# Reshaping a nanobody against a grass yippee-like protein

The target was a yippee-like protein from the grasses (Poaceae), possibly a single domain of it. Its binding site combined loops with neighboring helix and strand residues.

Target sequence: MAAATTPEENAAAAAAVDAITETTNRFTVNTDAAGAGPLKLDDVDGNVYSCKRCGTLLAVADDIVSKSFHCKNGKAYLFDNVVNVTVGEKEDRMTITGMYSVSDIFCVGCGEIVGWKYEAAHERSQKYKEGKFVLERYQLLGAE

Starting nanobody: EVQLVESGGGLVQAGGSLRLSCVASGITISDNLMAWYRQPPGNERDWVATIALKSPYYADSVKGRFTVSRDNAKNTLYLQMNSLEPEDTATYYCWDEYHGIWGQGTLVTVSS

This is the structural model for those sequences.
Amino acid sequence: MAAATTPEENAAAAAAVDAITETTNRFTVNTDAAGAGPLKLDDVDGNVYSCKRCGTLLAVADDIVSKSFHCKNGKAYLFDNVVNVTVGEKEDRMTITGMYSVSDIFCVGCGEIVGWKYEAAHERSQKYKEGKFVLERYQLLGAE
Amino acid sequence: EVQLVESGGGLVQAGGSLRLSCVASGITISDNLMAWYRQPPGNERDWVATIALKSPYYADSVKGRFTVSRDNAKNTLYLQMNSLEPEDTATYYCWDEYHGIWGQGTLVTVSS
């Protein structure tokens, strides 16, 4: 079971990790409990994506479906699963690939919008998106 | 220069198989959302299959008969088409969603 499999487990873990992650991953990468020397950022963060603003764990790399999304603020990634978010109201959204029903998603740690969830896709070619989540890359800490 | 080049089309009897290739040059397709579309004679272009980073997705009309795959070392997208039917007759195009580019197409004709 991955560490990010349920919202409640992730919320509790994210709160504890949030305090440690802000210190360890962003600003104290030269600290190592084993005494070997400073931890490198890629040694700690290679497989997770967290909220840029508050450090809350949001997703893991194994859940990436596609890195080929764009929004007005730059790149976005499609994930099979996202944790530690609240889901807003459904709304219809027309895009260049057709009509969707989507819900904005908000980080539980800071309340910022971090992306959206696809509730329904009207075009057959786009149905693979249903139930999946988009996180805007500029909102994330994590590997490209 | 950036291009996608499809090949492998031709004339085949109903029930037969073909494997289409789409070779990319000037770009790397290994992480891209890539798709196959087809345009039957006198009809609009219609979606066939998509391959995301890991997972394939198929139109209902080809599910179980067609397989999309990618060989990252050869920078090539494939479409394996089995149990072909006359209704599969079309020009087949590959599409790179990330770069927004289409190939030139390769004609598949399935005779009854």
């Amino acid at each position: 079971m991955a560490a990010a499999t349920t919202p409640e487990e992730n919320a509790a873990a994210a709160a504890a990790v949030d305090a440690i992650t802000e210190t360890t991953n962003r600003f104290t990468v030269n600290t190592d409990a084993a005494g070997a020397g400073p931890l490198k950022l890629d040694d700690v963060d290679g497989n997770v994506y967290s909220c840029k603003r508050c450090g809350t764990l949001l997703a893991v790399a194994d859940d990436i479906v596609s890195k080929s999304f764009h929004c007005k603020n730059g790149k976005a990634y499609l994930f099979d699963n996202v944790v530690n978010v609240t889901v807003g109201e459904k709304e219809d959204r027309m895009t260049i690939t057709g009509m969707y029903s989507v819900s904005d998603i908000f980080c539980v740690g800071c309340g910022e919008i971090v992306g959206w969830k696809y509730e329904a896709a009207h075009e057959r070619s786009q149905k693979y998106k249903e139930g999946k989540f988009v996180l805007e890359r500029y909102q994330l800490l994590g590997a490209e | 220069e950036v291009q996608l080049v499809e090949s492998g089309g031709g004339l085949v009897q109903a029930g037969g198989s073909l494997r289409l290739s789409c070779v990319a040059s000037g770009i790397t397709i290994s992480d891209n959302l890539m798709a196959w579309y087809r345009q039957p004679p006198g009809n609009e272009r219609d979606w066939v299959a998509t391959i995301a980073l890991k997972s394939p997705y198929y139109a209902d009309s080809v599910k179980g008969r067609f397989t999309v795959s990618r060989d990252n070392a050869k920078n090539t997208l494939y479409l394996q088409m089995n149990s072909l039917e006359p209704e599969d007759t079309a020009t087949y195009y590959c599409w790179d969603e990330y770069h927004g580019i289409w190939g030139q197409g390769t004609l598949v004709t399935v005779s009854s």

Every structure and binding effect here was computed, and none was measured.

At the outset, the binder's A52, L53 and K54 in CDR2 lay along the target between D62 and V65. L33 in CDR1 and Y98 in CDR3 met target S68, with Y98 also touching H70. Binder L33 and Y57 rested against target Y128, and framework D46 formed a salt bridge with target R124. Each trial modified the incumbent, the best design so far.

## Trial 1: G100N

G100N left predicted binding essentially unchanged. Neither glycine nor asparagine at this CDR3 position held a steady contact with the target, and the starting design remained the incumbent.

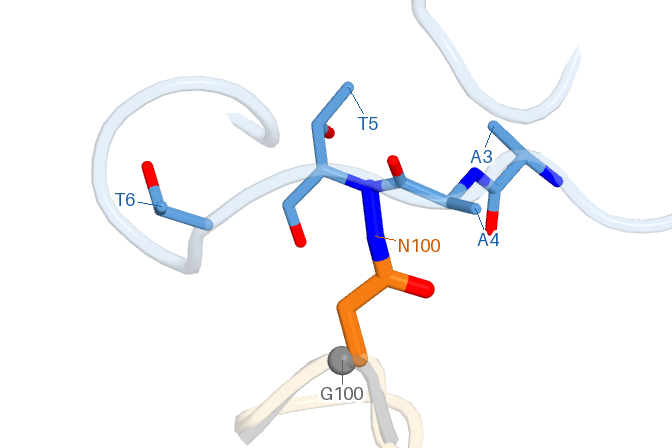
G100N near target A3 to T6, with the old binder laid onto the new pose (old side chain gray, new orange, target blue). These views use one predicted model apiece and draw its polar contacts as dashes; only those that persist from model to model count as bonds in the text.

## Trial 2: A52G, L53I and P56G

Together, A52G, L53I and P56G were computed to be favorable and were carried forward. Isoleucine kept the backbone hydrogen bond to target V65 while trading contact with I64 for V65 and S66. G52 only grazed V65, and position 56 stayed out of contact.

The pose shifted, bringing binder D31 into backbone hydrogen bonds with target S66 and K67, while binder L33 lost its bond to S68 and W47 left R124. Flexible glycines may have let CDR2 resettle, but no substitution was tested separately.

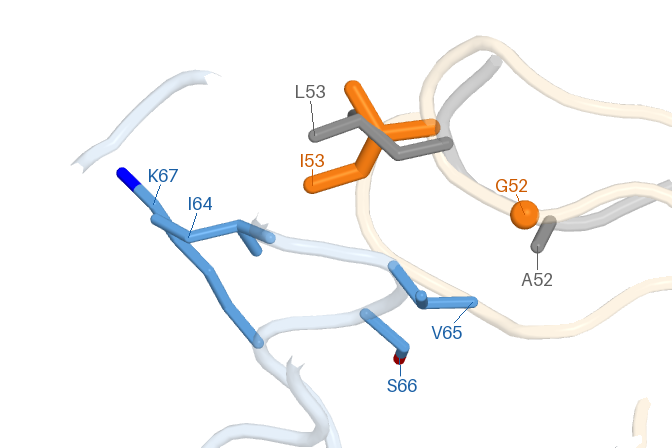
L53I and A52G beside target I64 to K67.

## Trial 3: K54Y and Y98S

K54Y with Y98S brought a large predicted loss. Lysine had hydrogen-bonded to the backbone of target D62, and tyrosine had covered S68 and H70. The variant could not be placed reliably; removing the amine, the ring or both may have been responsible.

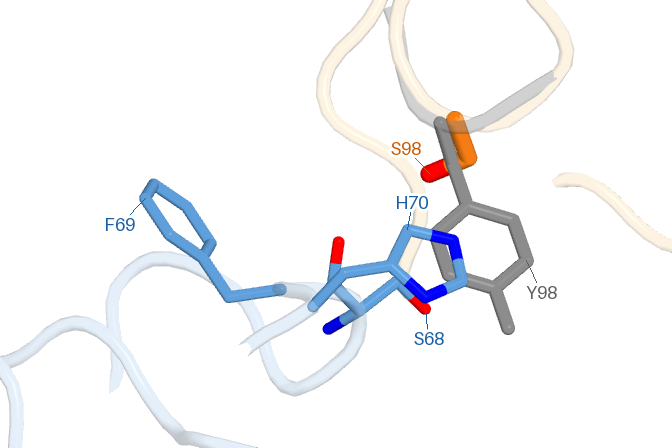
Y98S near target S68, F69 and H70, with the variant laid onto the earlier pose.

## Trial 4: N32D

With N32D, predicted binding was much stronger, and this variant became the incumbent. Both residues hydrogen-bonded to target S68, while the pose shifted and binder Y37 lost touch with target S125. A carboxylate may accept that bond more strongly or suit nearby target K67, but the contacts alone did not explain so large a gain.

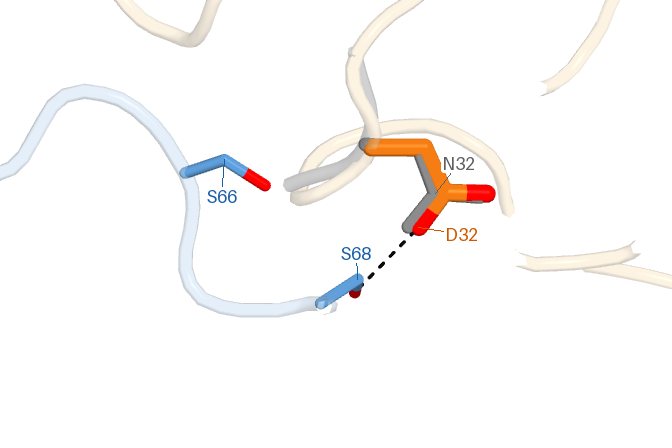
N32D near target S66 and S68, with the old binder laid onto the new pose.

## Trial 5: D31Y, Y98I and G100T

D31Y, Y98I and G100T made a far poorer predicted binder, with no dependable pose. In the incumbent, D31 lay against target K67, and Y98 spanned S68, F69, H70 and K75. Isoleucine perhaps could not cover that surface as a flat ring did, although the other substitutions may have contributed.

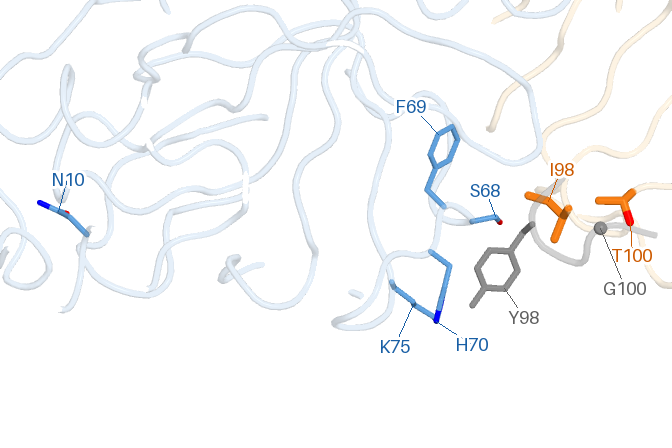
Y98I and G100T with target S68, F69, H70 and K75.

## Trial 6: Y98N and G100T

Y98N plus G100T was computed to be strongly unfavorable, and the pose was uncertain. G100 had no steady contact to lose, so suspicion fell on placing a small amide against target F69 and H70. Threonine could also have constrained CDR3.

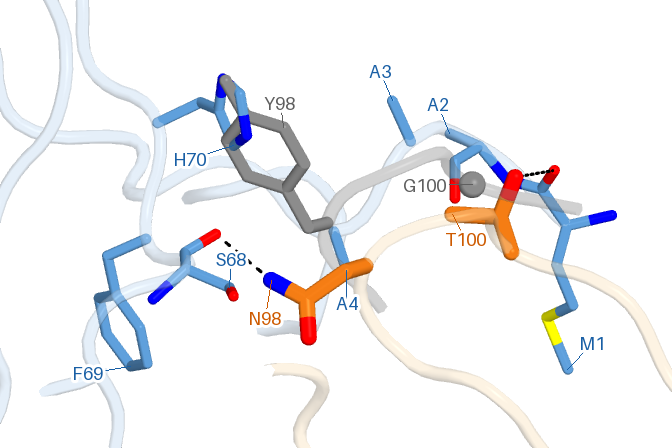
Y98N and G100T with target M1 to A4 and S68 to H70.

## Trial 7: D31P and L33V

Predicted binding was much weaker after D31P and L33V. Binder D31 had bonded through its backbone to target S66 and K67, while L33 nestled among S66, F69 and Y128. Proline lacks a backbone NH and valine has less reach, but without a trustworthy pose either explanation remained tentative.

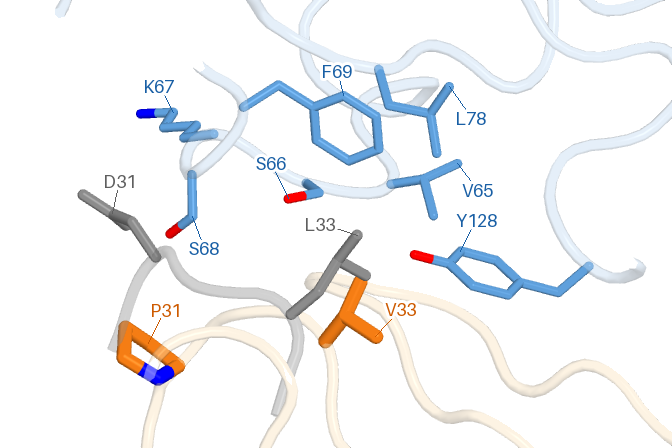
L33V and D31P with target V65 to F69, L78 and Y128.

## Trial 8: L33D

L33D alone produced a large predicted loss. No reliable complex emerged, plausibly because the space beside target F69 and Y128 suited leucine's hydrocarbon and offered little compensation for stripping water from a charge.

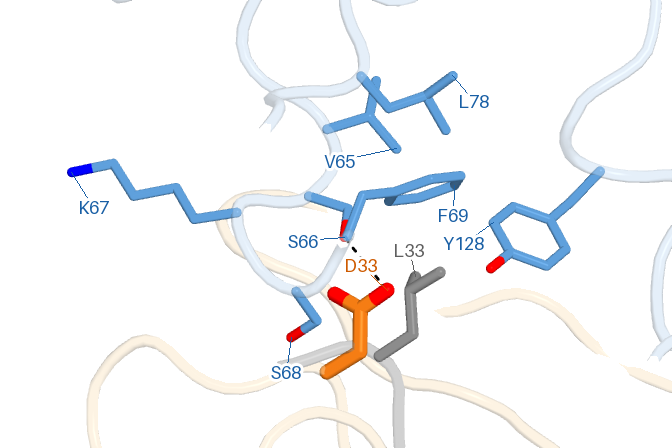
L33D with target S66, F69, L78 and Y128.

## Trial 9: K54N

K54N also gave a far poorer predicted binder, whose placement was unresolved. Lysine had reached the backbone of acidic target D62. Shorter, neutral asparagine probably lacked the reach and charge to take over.

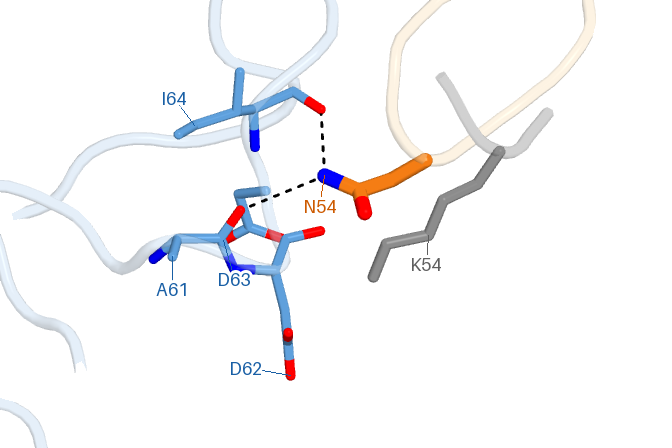
K54N beside target A61 to I64.

## Trial 10: D31Q and I53F

The pair D31Q and I53F was computed to be highly unfavorable. Both original residues had made backbone bonds along target V65 to K67. A bulky phenylalanine might have disrupted that close approach, but no convincing pose showed it, and glutamine's share was unknown.

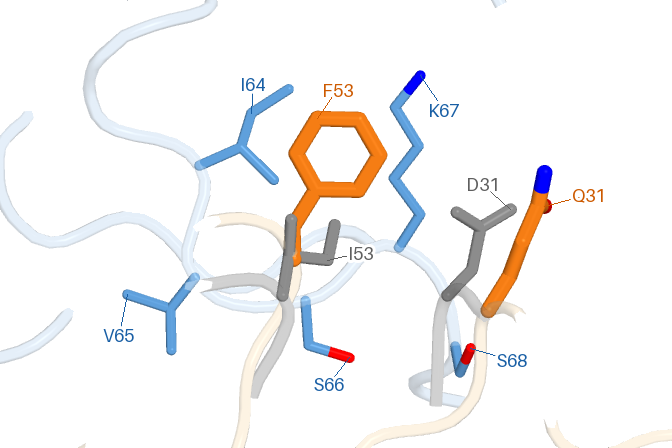
I53F and D31Q along target I64 to S68.

## Trial 11: D31Q, L33Y and G100L

Combining D31Q, L33Y and G100L weakened predicted binding greatly and left the pose undetermined. Tyrosine may have crowded leucine's place beside target F69 and Y128, though its effect could not be separated from the others.

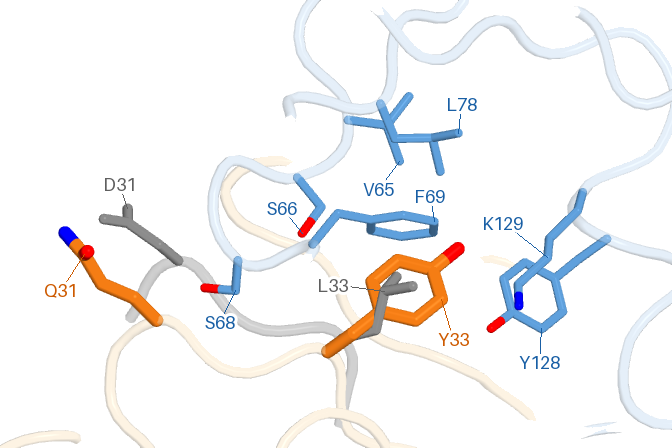
L33Y and D31Q with target S66, F69, Y128 and K129.

## Trial 12: K54R, Y98F and G100L

K54R, Y98F and G100L led to a large predicted loss. Yet arginine formed a salt bridge with target D62, leucine reached target I96, and binder Y37 regained its hydrogen bond to S125. Phenylalanine still touched target S68, F69 and H70, but lost K75 and the backbone hydrogen bond to H70. New contacts were evidently no guarantee of improvement.

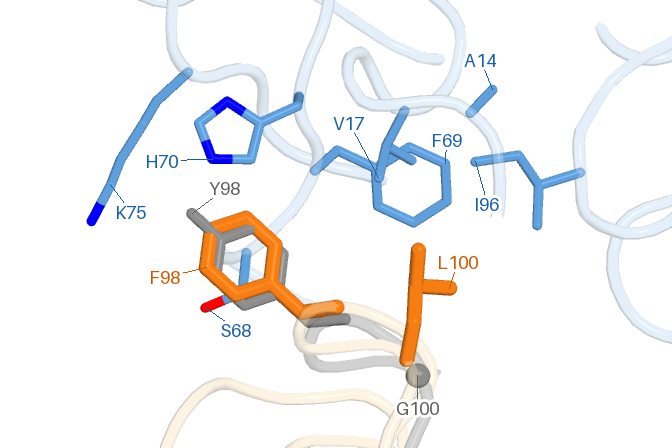
Y98F and G100L with target S68 to H70, K75 and I96.

## Trial 13: Y98F and G100L

With just Y98F and G100L, predicted binding was weaker than the incumbent's. Leucine again met target I96, while phenylalanine retained only S68 and H70, suggesting that tyrosine's hydroxyl helped seat the ring. The milder loss here implied that K54R had added a cost in trial 12, so positive charge alone seemed insufficient at binder position 54.

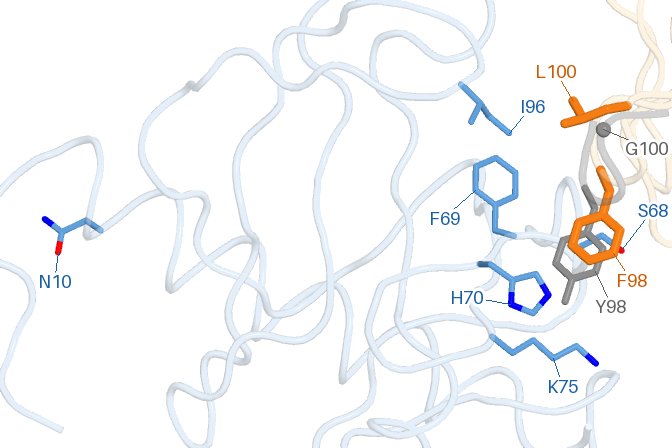
Y98F and G100L with target N10, S68 to H70, K75 and I96.

## Trial 14: M34V and G100N

M34V with G100N delivered a predicted gain, and both entered the incumbent. Asparagine now touched target I96, and binder D32 settled against S68. Position 34 made no steady target contact before or after, so valine may have acted by supporting CDR1 internally. G100N had been neutral in the starting design, but the pose had since moved, and neither substitution could claim the credit alone.

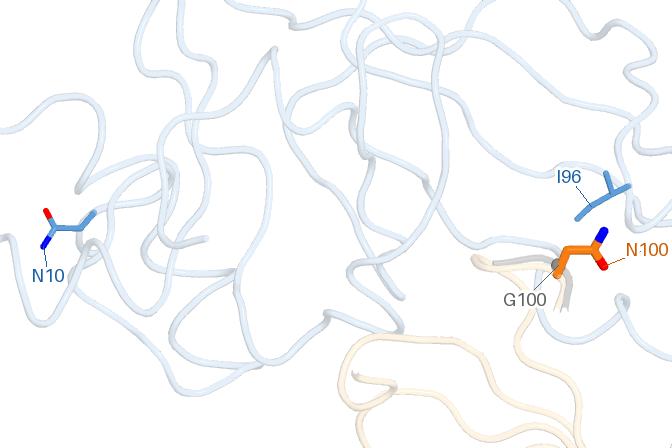
G100N with target N10 and I96.

## Trial 15: D31H and Y98K

D31H and Y98K yielded a much poorer predicted binder. In its different pose, histidine held none of aspartate's contacts with target S66 and K67, and lysine merely brushed S68. Both footholds on that loop were effectively gone, and repulsion from target K75 may have added to the cost.

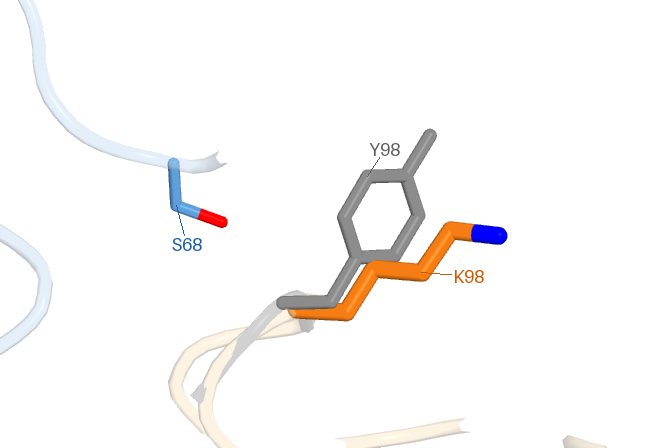
Y98K near target S68, with the old binder laid onto the new pose.

## Trial 16: I29F and Y98L

I29F with Y98L was computed to be very unfavorable. Leucine kept target S68 but gave up F69, H70 and K75, which a new backbone bond from binder D31 to S68 apparently could not offset. Position 29 stayed off the interface, although an internal effect remained possible.

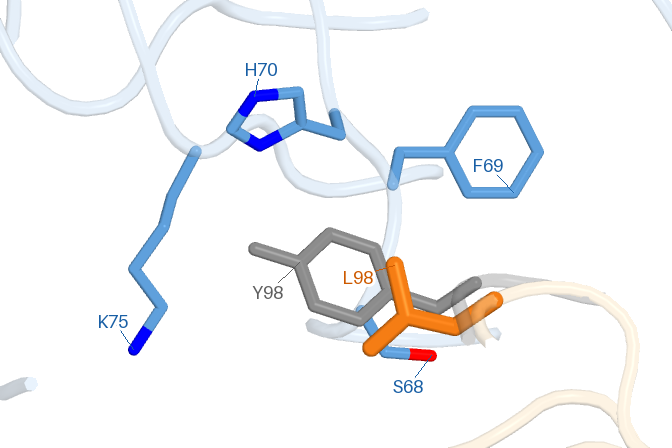
Y98L with target S68, F69, H70 and K75.

## Trial 17: D31G, L33F and Y98T

After D31G, L33F and Y98T, predicted binding was far weaker, and no credible pose remained. All three positions had engaged the target loop from S66 to H70. Looseness at 31, crowding at 33 or the missing ring at 98 could each have mattered.

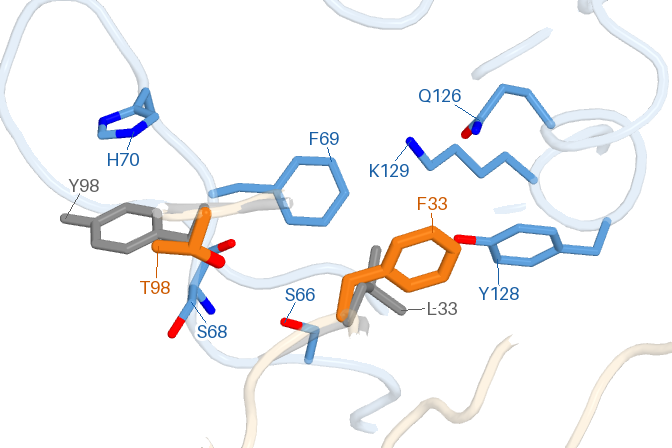
L33F and Y98T near target S66, F69, H70 and Y128, with the variant laid onto the earlier pose.

## Trial 18: L33A and G52V

L33A and G52V caused a large predicted loss. Alanine made a backbone hydrogen bond to target S68 but surrendered leucine's contacts with S66, F69 and Y128. Valine met target V65 and Y128, perhaps displacing binder Y57 and T50, which respectively lost those partners. The salt bridge from binder K54 to D62 also disappeared. New contacts from binder W47 to R124 and E97 to Y128 did not compensate.

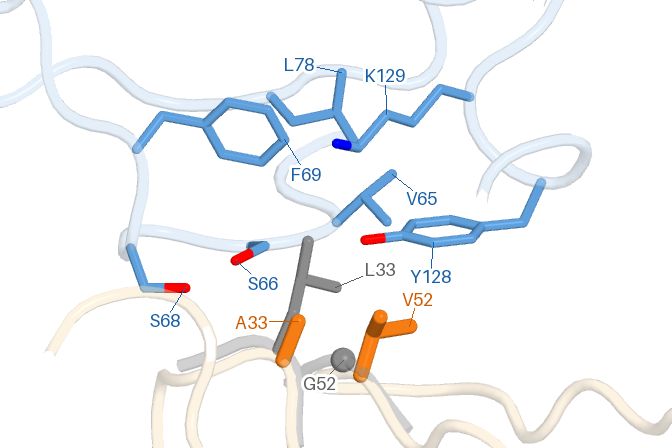
L33A and G52V with target V65, S66, S68, F69 and Y128.

## What this target wants from a binder

The best design came from trial 14. It carried N32D, M34V, A52G, L53I, P56G and G100N, and was a far better predicted binder than the start, with a confidently modelled interface.

Final sequence: EVQLVESGGGLVQAGGSLRLSCVASGITISDDLVAWYRQPPGNERDWVATIGIKSGYYADSVKGRFTVSRDNAKNTLYLQMNSLEPEDTATYYCWDEYHNIWGQGTLVTVSS

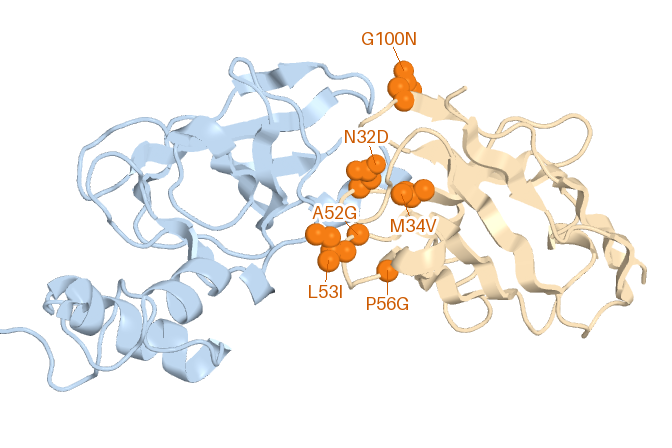
The final complex, with the target pale blue, the binder pale orange and side chains that differ from the start as orange spheres.

The predictions favored a binder that followed the target loop from V65 to H70 closely, through backbone bonds from binder positions 31, 53 and 98. Aspartate at 32, bonded to target S68, gave the clearest individual gain. They also favored a medium-sized hydrophobic leucine at 33 against target F69 and Y128, lysine at 54 facing D62, and tyrosine at 98 reaching across to K75. Around these, binder T50 and Y57 covered target Y128, while binder D46 and E97 formed salt bridges with R124 and K129.

The CDR2 substitutions were favored as a set, as was V34 with N100. The clearest things to avoid were aspartate at 33 and asparagine at 54. Every replacement of binder D31 or Y98, and every other replacement of L33, also accompanied weaker predicted binding, though always alongside other substitutions.